Mutations in a minibinder against a BrnT family toxin

A tryptophan on a strand of the target, a BrnT family toxin from Alphaproteobacteria, lies amid a site of hydrophobic side chains and glutamates. A 94-residue minibinder covers this site, and each trial mutates the best design so far, called the parent. All structures and binding effects here are computed, and none is measured.

Target sequence: MAEWDREKNRSNQAKHGVAFEDFERFNWEFAACFDIQCVDGEEREVWIGPIDDTLHVAVLTMRDDIERLISLRRATSREVELWRREF

Starting binder: MKMKERAEFLKDIIEEIASEKFERVEAKLRKRRIGLVFYDEEGEEIDRISFYVSPKSVRFRLGDIKGKIDVDVENEEDLEEFKELVRELLELVQ

Modelled complex:
Amino acid sequence: MAEWDREKNRSNQAKHGVAFEDFERFNWEFAACFDIQCVDGEEREVWIGPIDDTLHVAVLTMRDDIERLISLRRATSREVELWRREF
Amino acid sequence: MKMKERAEFLKDIIEEIASEKFERVEAKLRKRRIGLVFYDEEGEEIDRISFYVSPKSVRFRLGDIKGKIDVDVENEEDLEEFKELVRELLELVQ
Repeated sequence: MAEWDREKNRSNQAKHGVAFEDFERFNWEFAACFDIQCVDGEEREVWIGPIDDTLHVAVLTMRDDIERLISLRRATSREVELWRREF
Repeated sequence: MKMKERAEFLKDIIEEIASEKFERVEAKLRKRRIGLVFYDEEGEEIDRISFYVSPKSVRFRLGDIKGKIDVDVENEEDLEEFKELVRELLELVQ
């Protein structure tokens, strides 16, 4: 179960049109890790996977063994193509 | 093979190899993440190798060292290359 900052969720909706609550339906069975970033000393994971019928890009961090969702958006067509290469 | 089973299989391989060389090491699996954690004699974490499991590949990190390796778990050569990667990363653990 992922957690998130309420203000980050509002900002994400304004920016991307996607609510963090949608991540509860993220299908890990079809997820691929596309990048590992370090931002201000914090490791962030970039995962691509489906929510319902649409591939999304989720940026996560782990804090105290709990997933924290930082960003969620729909994948671009290029990112969909890259995801297909993992399958 | 389901992604959960793939992650569990790779975790077991990683843990087996690490435990041959380190007395105080633990492998933890969370979804598709495998954390290989090293402890000092006081039980404090001193280092970690992280693995992130995708359908055809595994990304990994040890400090500033990052990479990706393709691993078909049904291919013996791929598995041996993966095991060798794990051994090489273990040589870098302080």

Mutations always refer to the binder. In the first trial, introducing M3N is predicted to raise binding. Met3, in the binder's first helix, lies against target Glu29 and hydrogen-bonds to it through the backbone. Asn3 gives up the packing but keeps the bond, and binder Lys4 adds another to Glu29. A small polar residue may suit this acidic loop better. M3N is carried forward.

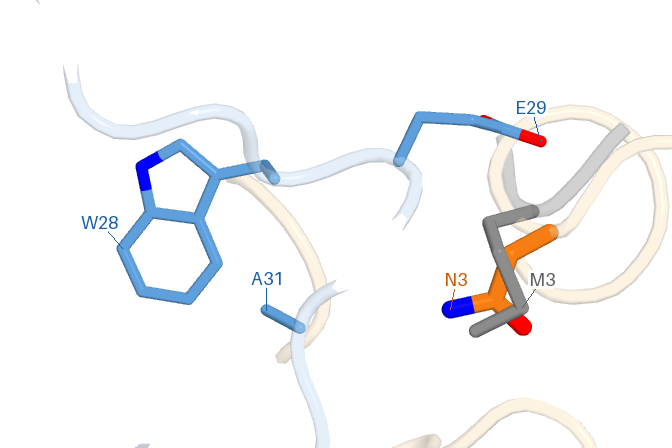
M3N beside target Trp28, Glu29 and Ala31, with the old side chain gray, the new one orange and target residues blue. Here and below, any dashes link polar atoms that lie close in one sampled model; the discussion ignores those that don't recur across predictions.

V53E leaves the design a weaker binder in the model. Val53, on the binder's third strand, only grazes target Ala31 and Trp47, and Glu53 grazes Trp47 alone. Contacts between the binder's N-terminus and target Glu29 are rearranged, with several lost, so the cost may be indirect. The parent is unchanged.

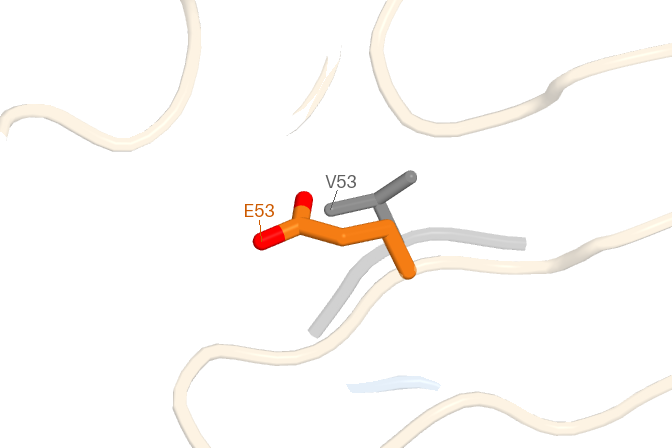
V53E, with no target residue close enough to be drawn.

Judged against the parent, the Y52H variant's predicted hold is neither firmer nor looser. Tyr52, on the same strand, rests against target Cys33, Ile36, Glu45 and Trp47 and hydrogen-bonds to Glu43. His52 keeps all of this and adds a bond to Glu45. The extra polar contact brings no evident benefit, and tyrosine stays.

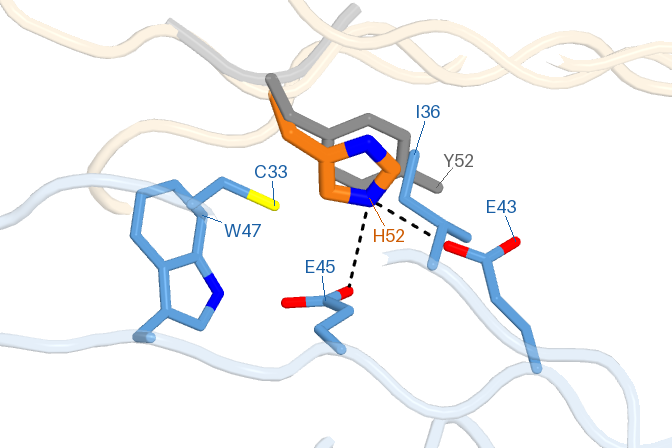
Y52H among target Cys33, Ile36, Glu43, Glu45 and Trp47.

With K56E, computed binding gets worse. Lys56, in a binder loop, lies along target Glu86 and Phe87 and hydrogen-bonds to the Phe87 backbone. Glu56 keeps only the contacts with Glu86. A negative charge is probably unwelcome beside that glutamate, and the mutation is dropped.

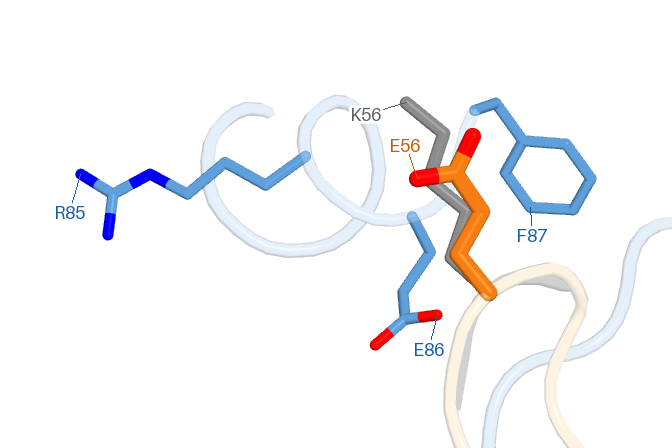
K56E beside target Arg85, Glu86 and Phe87.

When R32T is present, the binder's hold is expected to loosen sharply. Arg32, in another binder loop, lies against target Trp28 and Trp47 and forms a salt bridge with Glu29. Thr32 loses the bridge and hardly reaches either ring. The short side chain likely leaves the tryptophans poorly covered, and it is not kept.

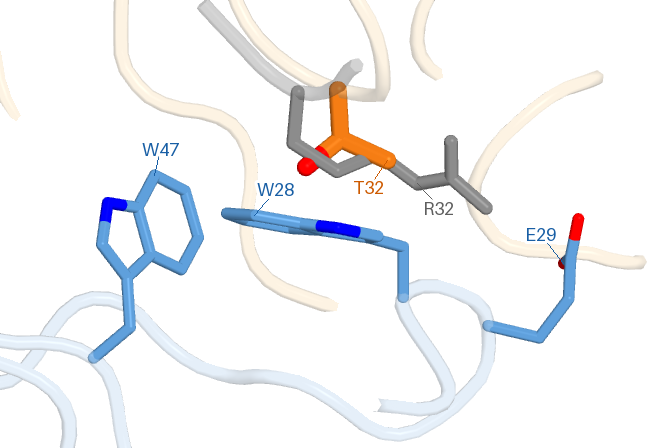
R32T with target Trp28, Glu29 and Trp47.

Introducing Y52F is predicted to raise binding. Removing the hydroxyl ends the hydrogen bond to target Glu43, but the ring still meets Cys33, Ile36, Glu45 and Trp47. Elsewhere, binder Arg30 gains contact with target Met62, and binder Arg61 with target Ile36. Ring packing appears to matter more here than hydrogen bonding. Y52F joins M3N in the parent.

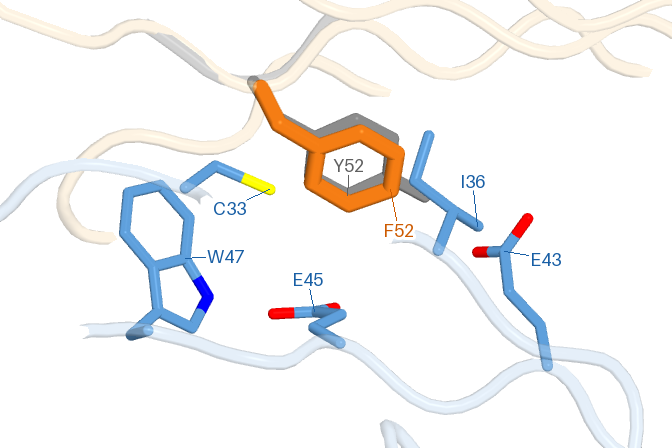
Y52F among target Cys33, Ile36, Glu43, Glu45 and Trp47.

S54W leaves the design a much weaker binder by prediction. Ser54, on the third strand, sits against target Ala32 and Glu86 and hydrogen-bonds to the Cys33 backbone. Trp54 retains these contacts and reaches Phe34, but the binder shifts and its N-terminal contacts with target Glu29 are lost. The indole seems too bulky to fit without displacing the binder, so serine stays.

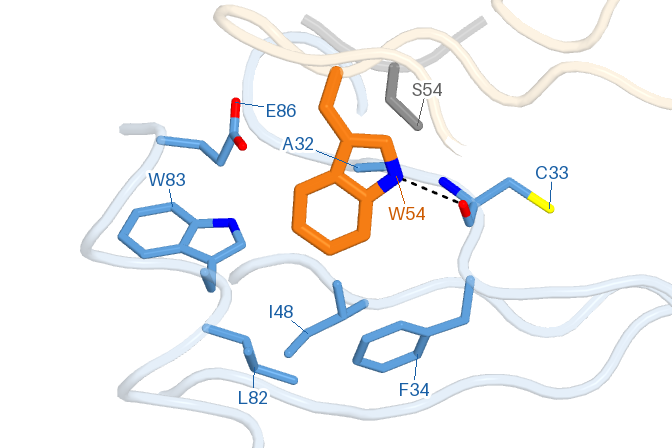
S54W with nearby target residues, including Ala32, Cys33, Phe34 and Glu86.

Judged against the parent, the R33V variant's modelled hold is looser. Arg33, on the binder's second strand, crosses target Met62 and forms salt bridges with Glu45 and Glu67. Val33 touches only target Trp47. Binder Arg30 takes over both bridges, which may cushion the loss, but the parent remains ahead.

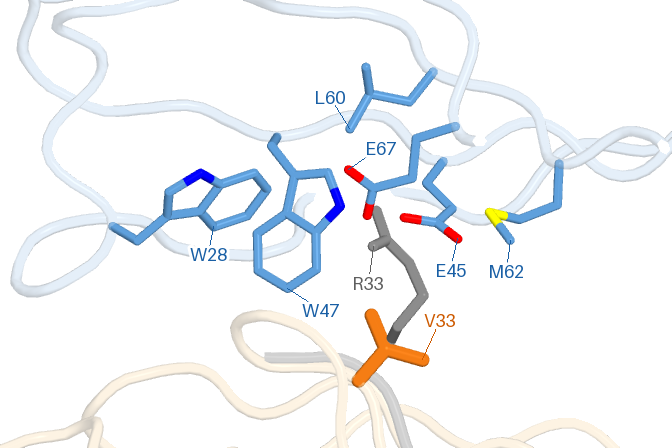
R33V with nearby target residues, including Glu45, Trp47, Met62 and Glu67.

With N3Q, K31R and R61Q together, predicted binding gets worse. Gln3 adds packing against target Glu29, and Arg31, in a binder loop, keeps contact with target Trp28 while gaining a salt bridge to Glu67. On the fourth strand, Gln61 loses the arginine's bridge to target Glu43, and binder Arg33 packs less against Glu45 and Glu67. The trial cannot separate these effects, and none of the three is kept.

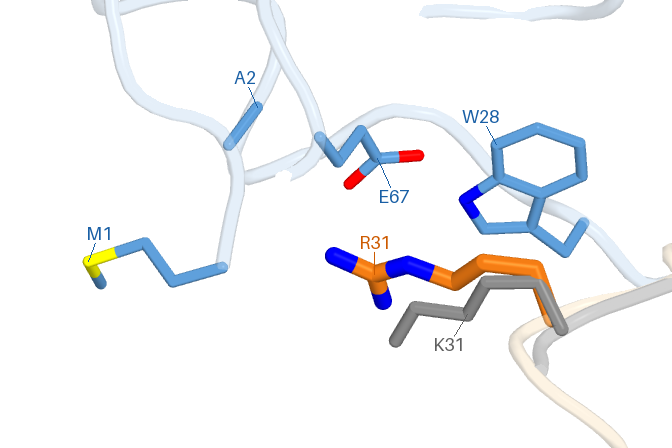
K31R with target Met1, Ala2, Trp28 and Glu67.

When K28Y, K31W and R59M are present, the hold is expected to loosen greatly. Tyr28, on the binder's first strand, loses a salt bridge to target Asp65, while Trp31 touches target Trp28 and Glu67. Met59, on the fourth strand, still lies along the target but lacks the arginine's hydrogen bonds to the backbone of Cys33 and Phe34. Removing three positive charges near an acidic surface may also contribute. The set is discarded, with no single cause established.

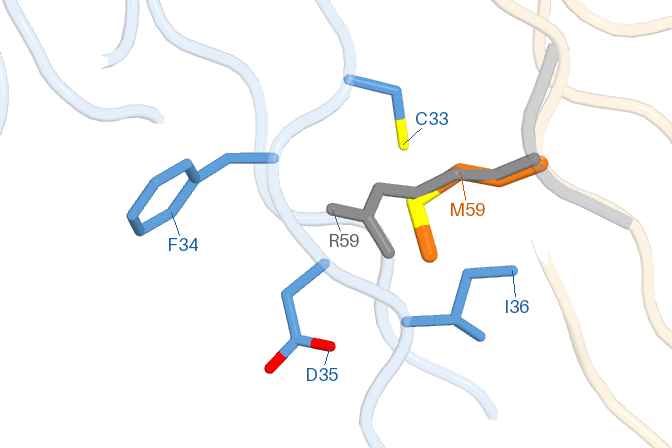
R59M along target Cys33, Phe34, Asp35 and Ile36.

Introducing R61V is predicted to lower binding. Binder Arg61 contacts target Ile36 and forms a salt bridge with Glu43, whereas Val61 reaches only Ile36. This single mutation suggests that a long, positive side chain is useful opposite Glu43, and arginine is retained.

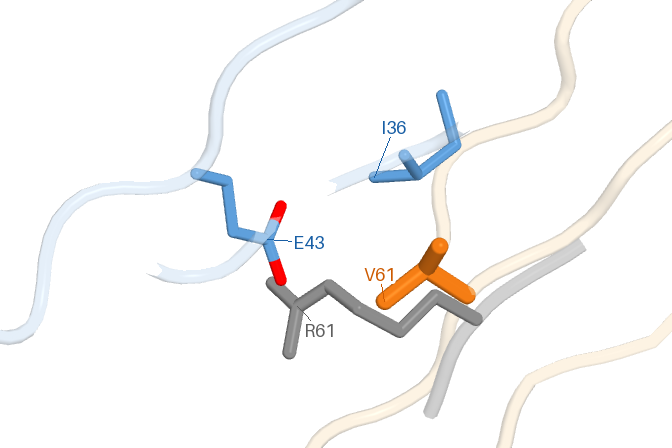
R61V with target Ile36 and Glu43.

S54D leaves the design a much weaker binder in the model. Asp54 keeps the serine's hydrogen bond to the target Cys33 backbone but brings a negative charge close to Glu86. Binder Lys56 also loses its hydrogen bonds to target Glu86 and Phe87. Repulsion probably disturbs the adjoining loop, and the parent stands.

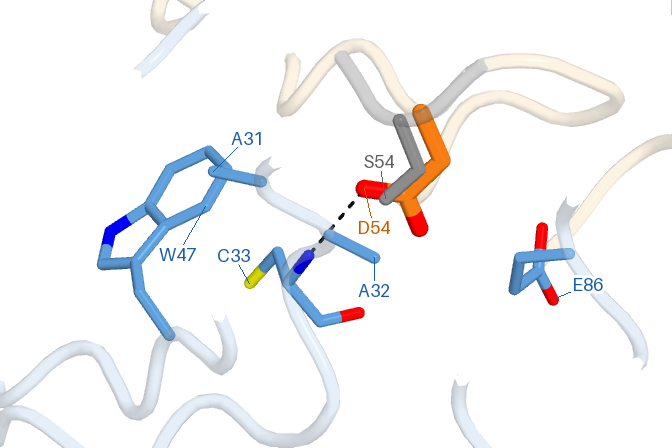
S54D with target Ala31, Ala32, Cys33, Trp47 and Glu86.

Judged against the parent, the variant with R30F, R32L and K56R has a firmer predicted hold. Phe30, on the first strand, trades a hydrogen bond to the target Asp65 backbone for packing against Glu67, while keeping Met62. Leu32 covers target Trp28 and Trp47 without the salt bridge to Glu29, so that bridge seems dispensable. Arg56 stays on target Glu86 but loses Phe87, and binder Asn3 gains bonds to the backbone of target Trp28 and Glu29. All three mutations are carried forward, though none can be credited alone.

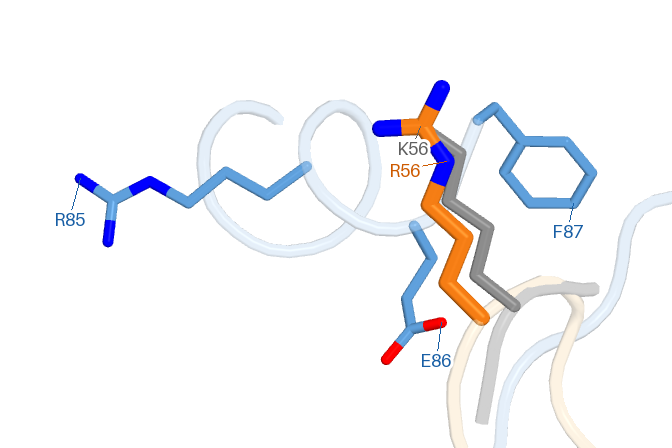
K56R beside target Arg85, Glu86 and Phe87.

With K2R, R33Q and R61K together, computed binding gets much worse. Arg2 touches target Glu29 as the lysine did. Gln33 replaces the salt bridges to target Glu45 and Glu67 with a hydrogen bond to Glu45, and Lys61 touches target Ile36 and Glu43 without forming a bridge. The lost charge pairs are a plausible shared cause, and the set is dropped.

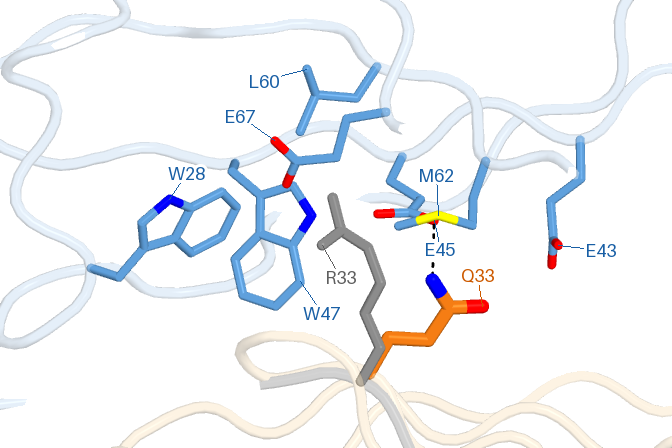
R33Q with nearby target residues, including Glu43, Glu45, Met62 and Glu67.

When K68R is present, the hold is expected to stay about the same. Lys68, on the binder's fifth strand, makes only marginal contact with target Glu86, while Arg68 forms a salt bridge with it. The contacts do not explain why this adds nothing, and lysine stays.

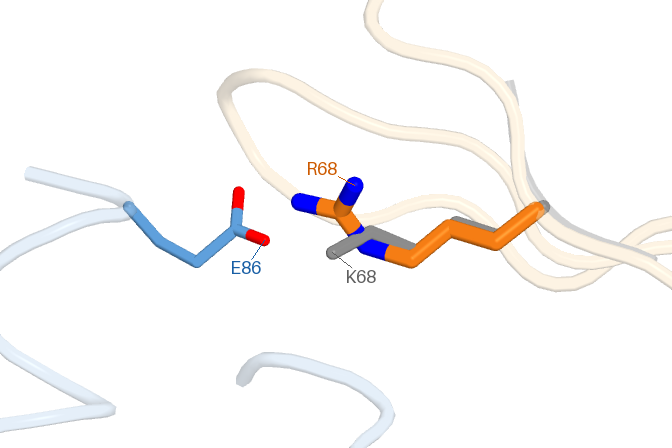
K68R with target Glu86.

Introducing F52Y is predicted to leave binding essentially intact. The hydroxyl restores the hydrogen bond to target Glu43, with ring packing unchanged. Phenylalanine's earlier advantage does not recur in this parent, so it may depend on the surrounding residues. Phe52 is retained.

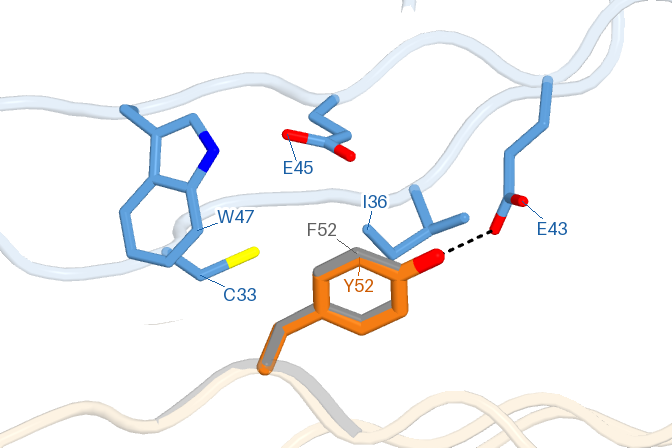
F52Y among target Cys33, Ile36, Glu43, Glu45 and Trp47.

R33N leaves the design a much weaker binder by prediction. Asn33 hydrogen-bonds to target Glu45 but loses both salt bridges and the contact with Met62. Like valine and glutamine, it lacks arginine's charge and reach, and with phenylalanine now at binder position 30, no arginine there can compensate. Arg33 stays.

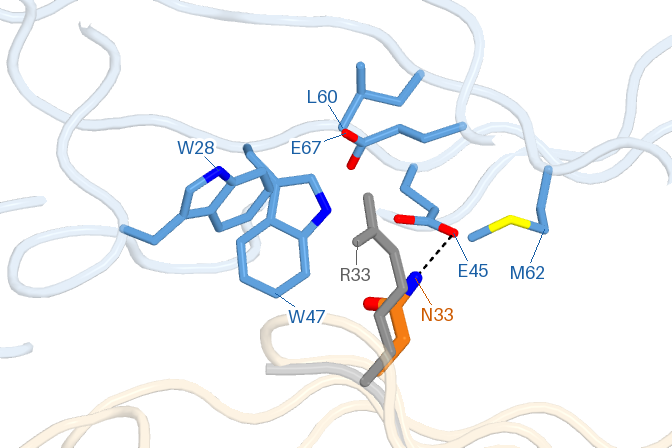
R33N with nearby target residues, including Glu45, Trp47, Met62 and Glu67.

Judged against the parent, the variant with L32V, P55E and R56I has a much looser modelled hold. Val32 still touches both target tryptophans. Binder Pro55 nestles against target Ala32, Glu86 and Phe87, whereas Glu55 meets only Phe87, and Ile56 loses the backbone hydrogen bond to Glu86. A less rigid, more acidic loop may fit this helix end poorly, but the effects are not separable. None is kept.

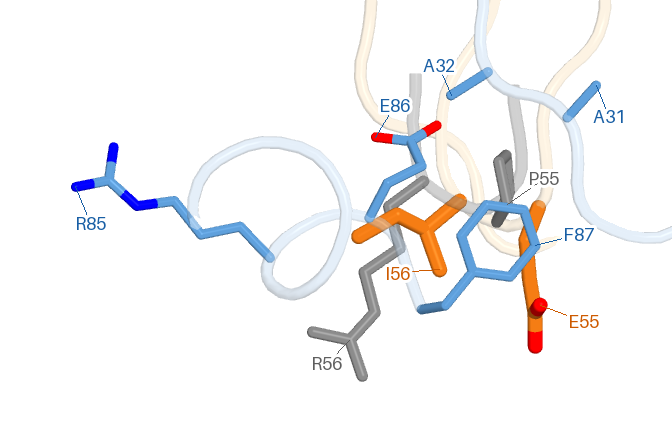
P55E and R56I with target Ala31, Ala32, Arg85, Glu86 and Phe87.

With S54M, predicted binding gets worse. Met54 touches target Ala32, Cys33 and Glu86 but loses the hydrogen bond to the Cys33 backbone, and binder Asn3 loses several contacts. Together with the tryptophan and aspartate results, this suggests that the position needs a small, uncharged side chain. The parent is unchanged.

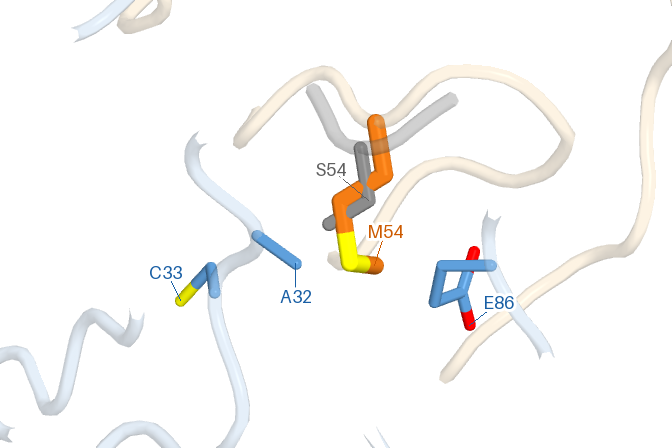
S54M with target Ala32, Cys33 and Glu86.

The best design overall comes from the thirteenth trial and carries M3N, R30F, R32L, Y52F and K56R. It is predicted to bind much better than the starting design, and its interface is modelled with confidence.

Final binder: MKNKERAEFLKDIIEEIASEKFERVEAKLFKLRIGLVFYDEEGEEIDRISFFVSPRSVRFRLGDIKGKIDVDVENEEDLEEFKELVRELLELVQ

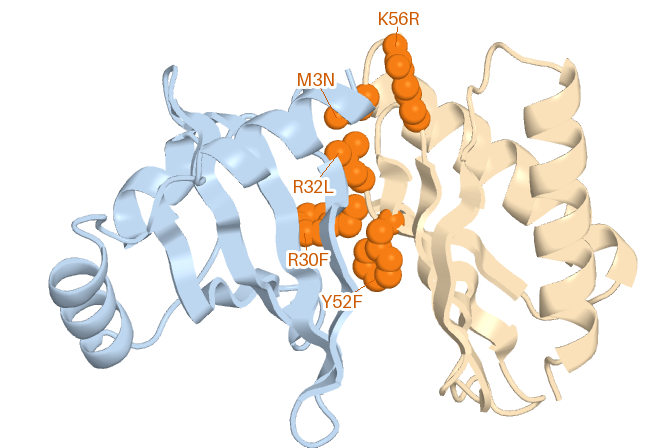
The final complex, with the target pale blue, the binder pale orange and side chains that differ from the start as orange spheres.

The predictions favor a binder that covers the target's hydrophobic patches and meets its glutamates with long, positive side chains. Binder position 52 suits an aromatic ring against target Cys33, Ile36 and Trp47, with hydrogen bonding optional. Position 32 suits leucine or arginine, both long enough to cover target Trp28 and Trp47. The best design also places Phe30 against target Met62, although that mutation is never tested alone.

Among charged residues, the clearest preferences are for binder Arg33 opposite target Glu45 and Glu67, binder Arg61 opposite target Glu43, and lysine or arginine at position 56 beside target Glu86. Binder Asn3 and Ser54 are favored as small, neutral partners for the target backbone. Binder Pro55 and Arg59 appear worth keeping, on the weaker evidence of combined mutations.

The predictions disfavor acidic residues at binder positions 53, 54 and 56, bulk at 54, threonine at 32, and neutral replacements for the arginines at 33 and 61. An added hydrogen bond or salt bridge, as with Y52H or K68R, does not by itself bring a predicted gain.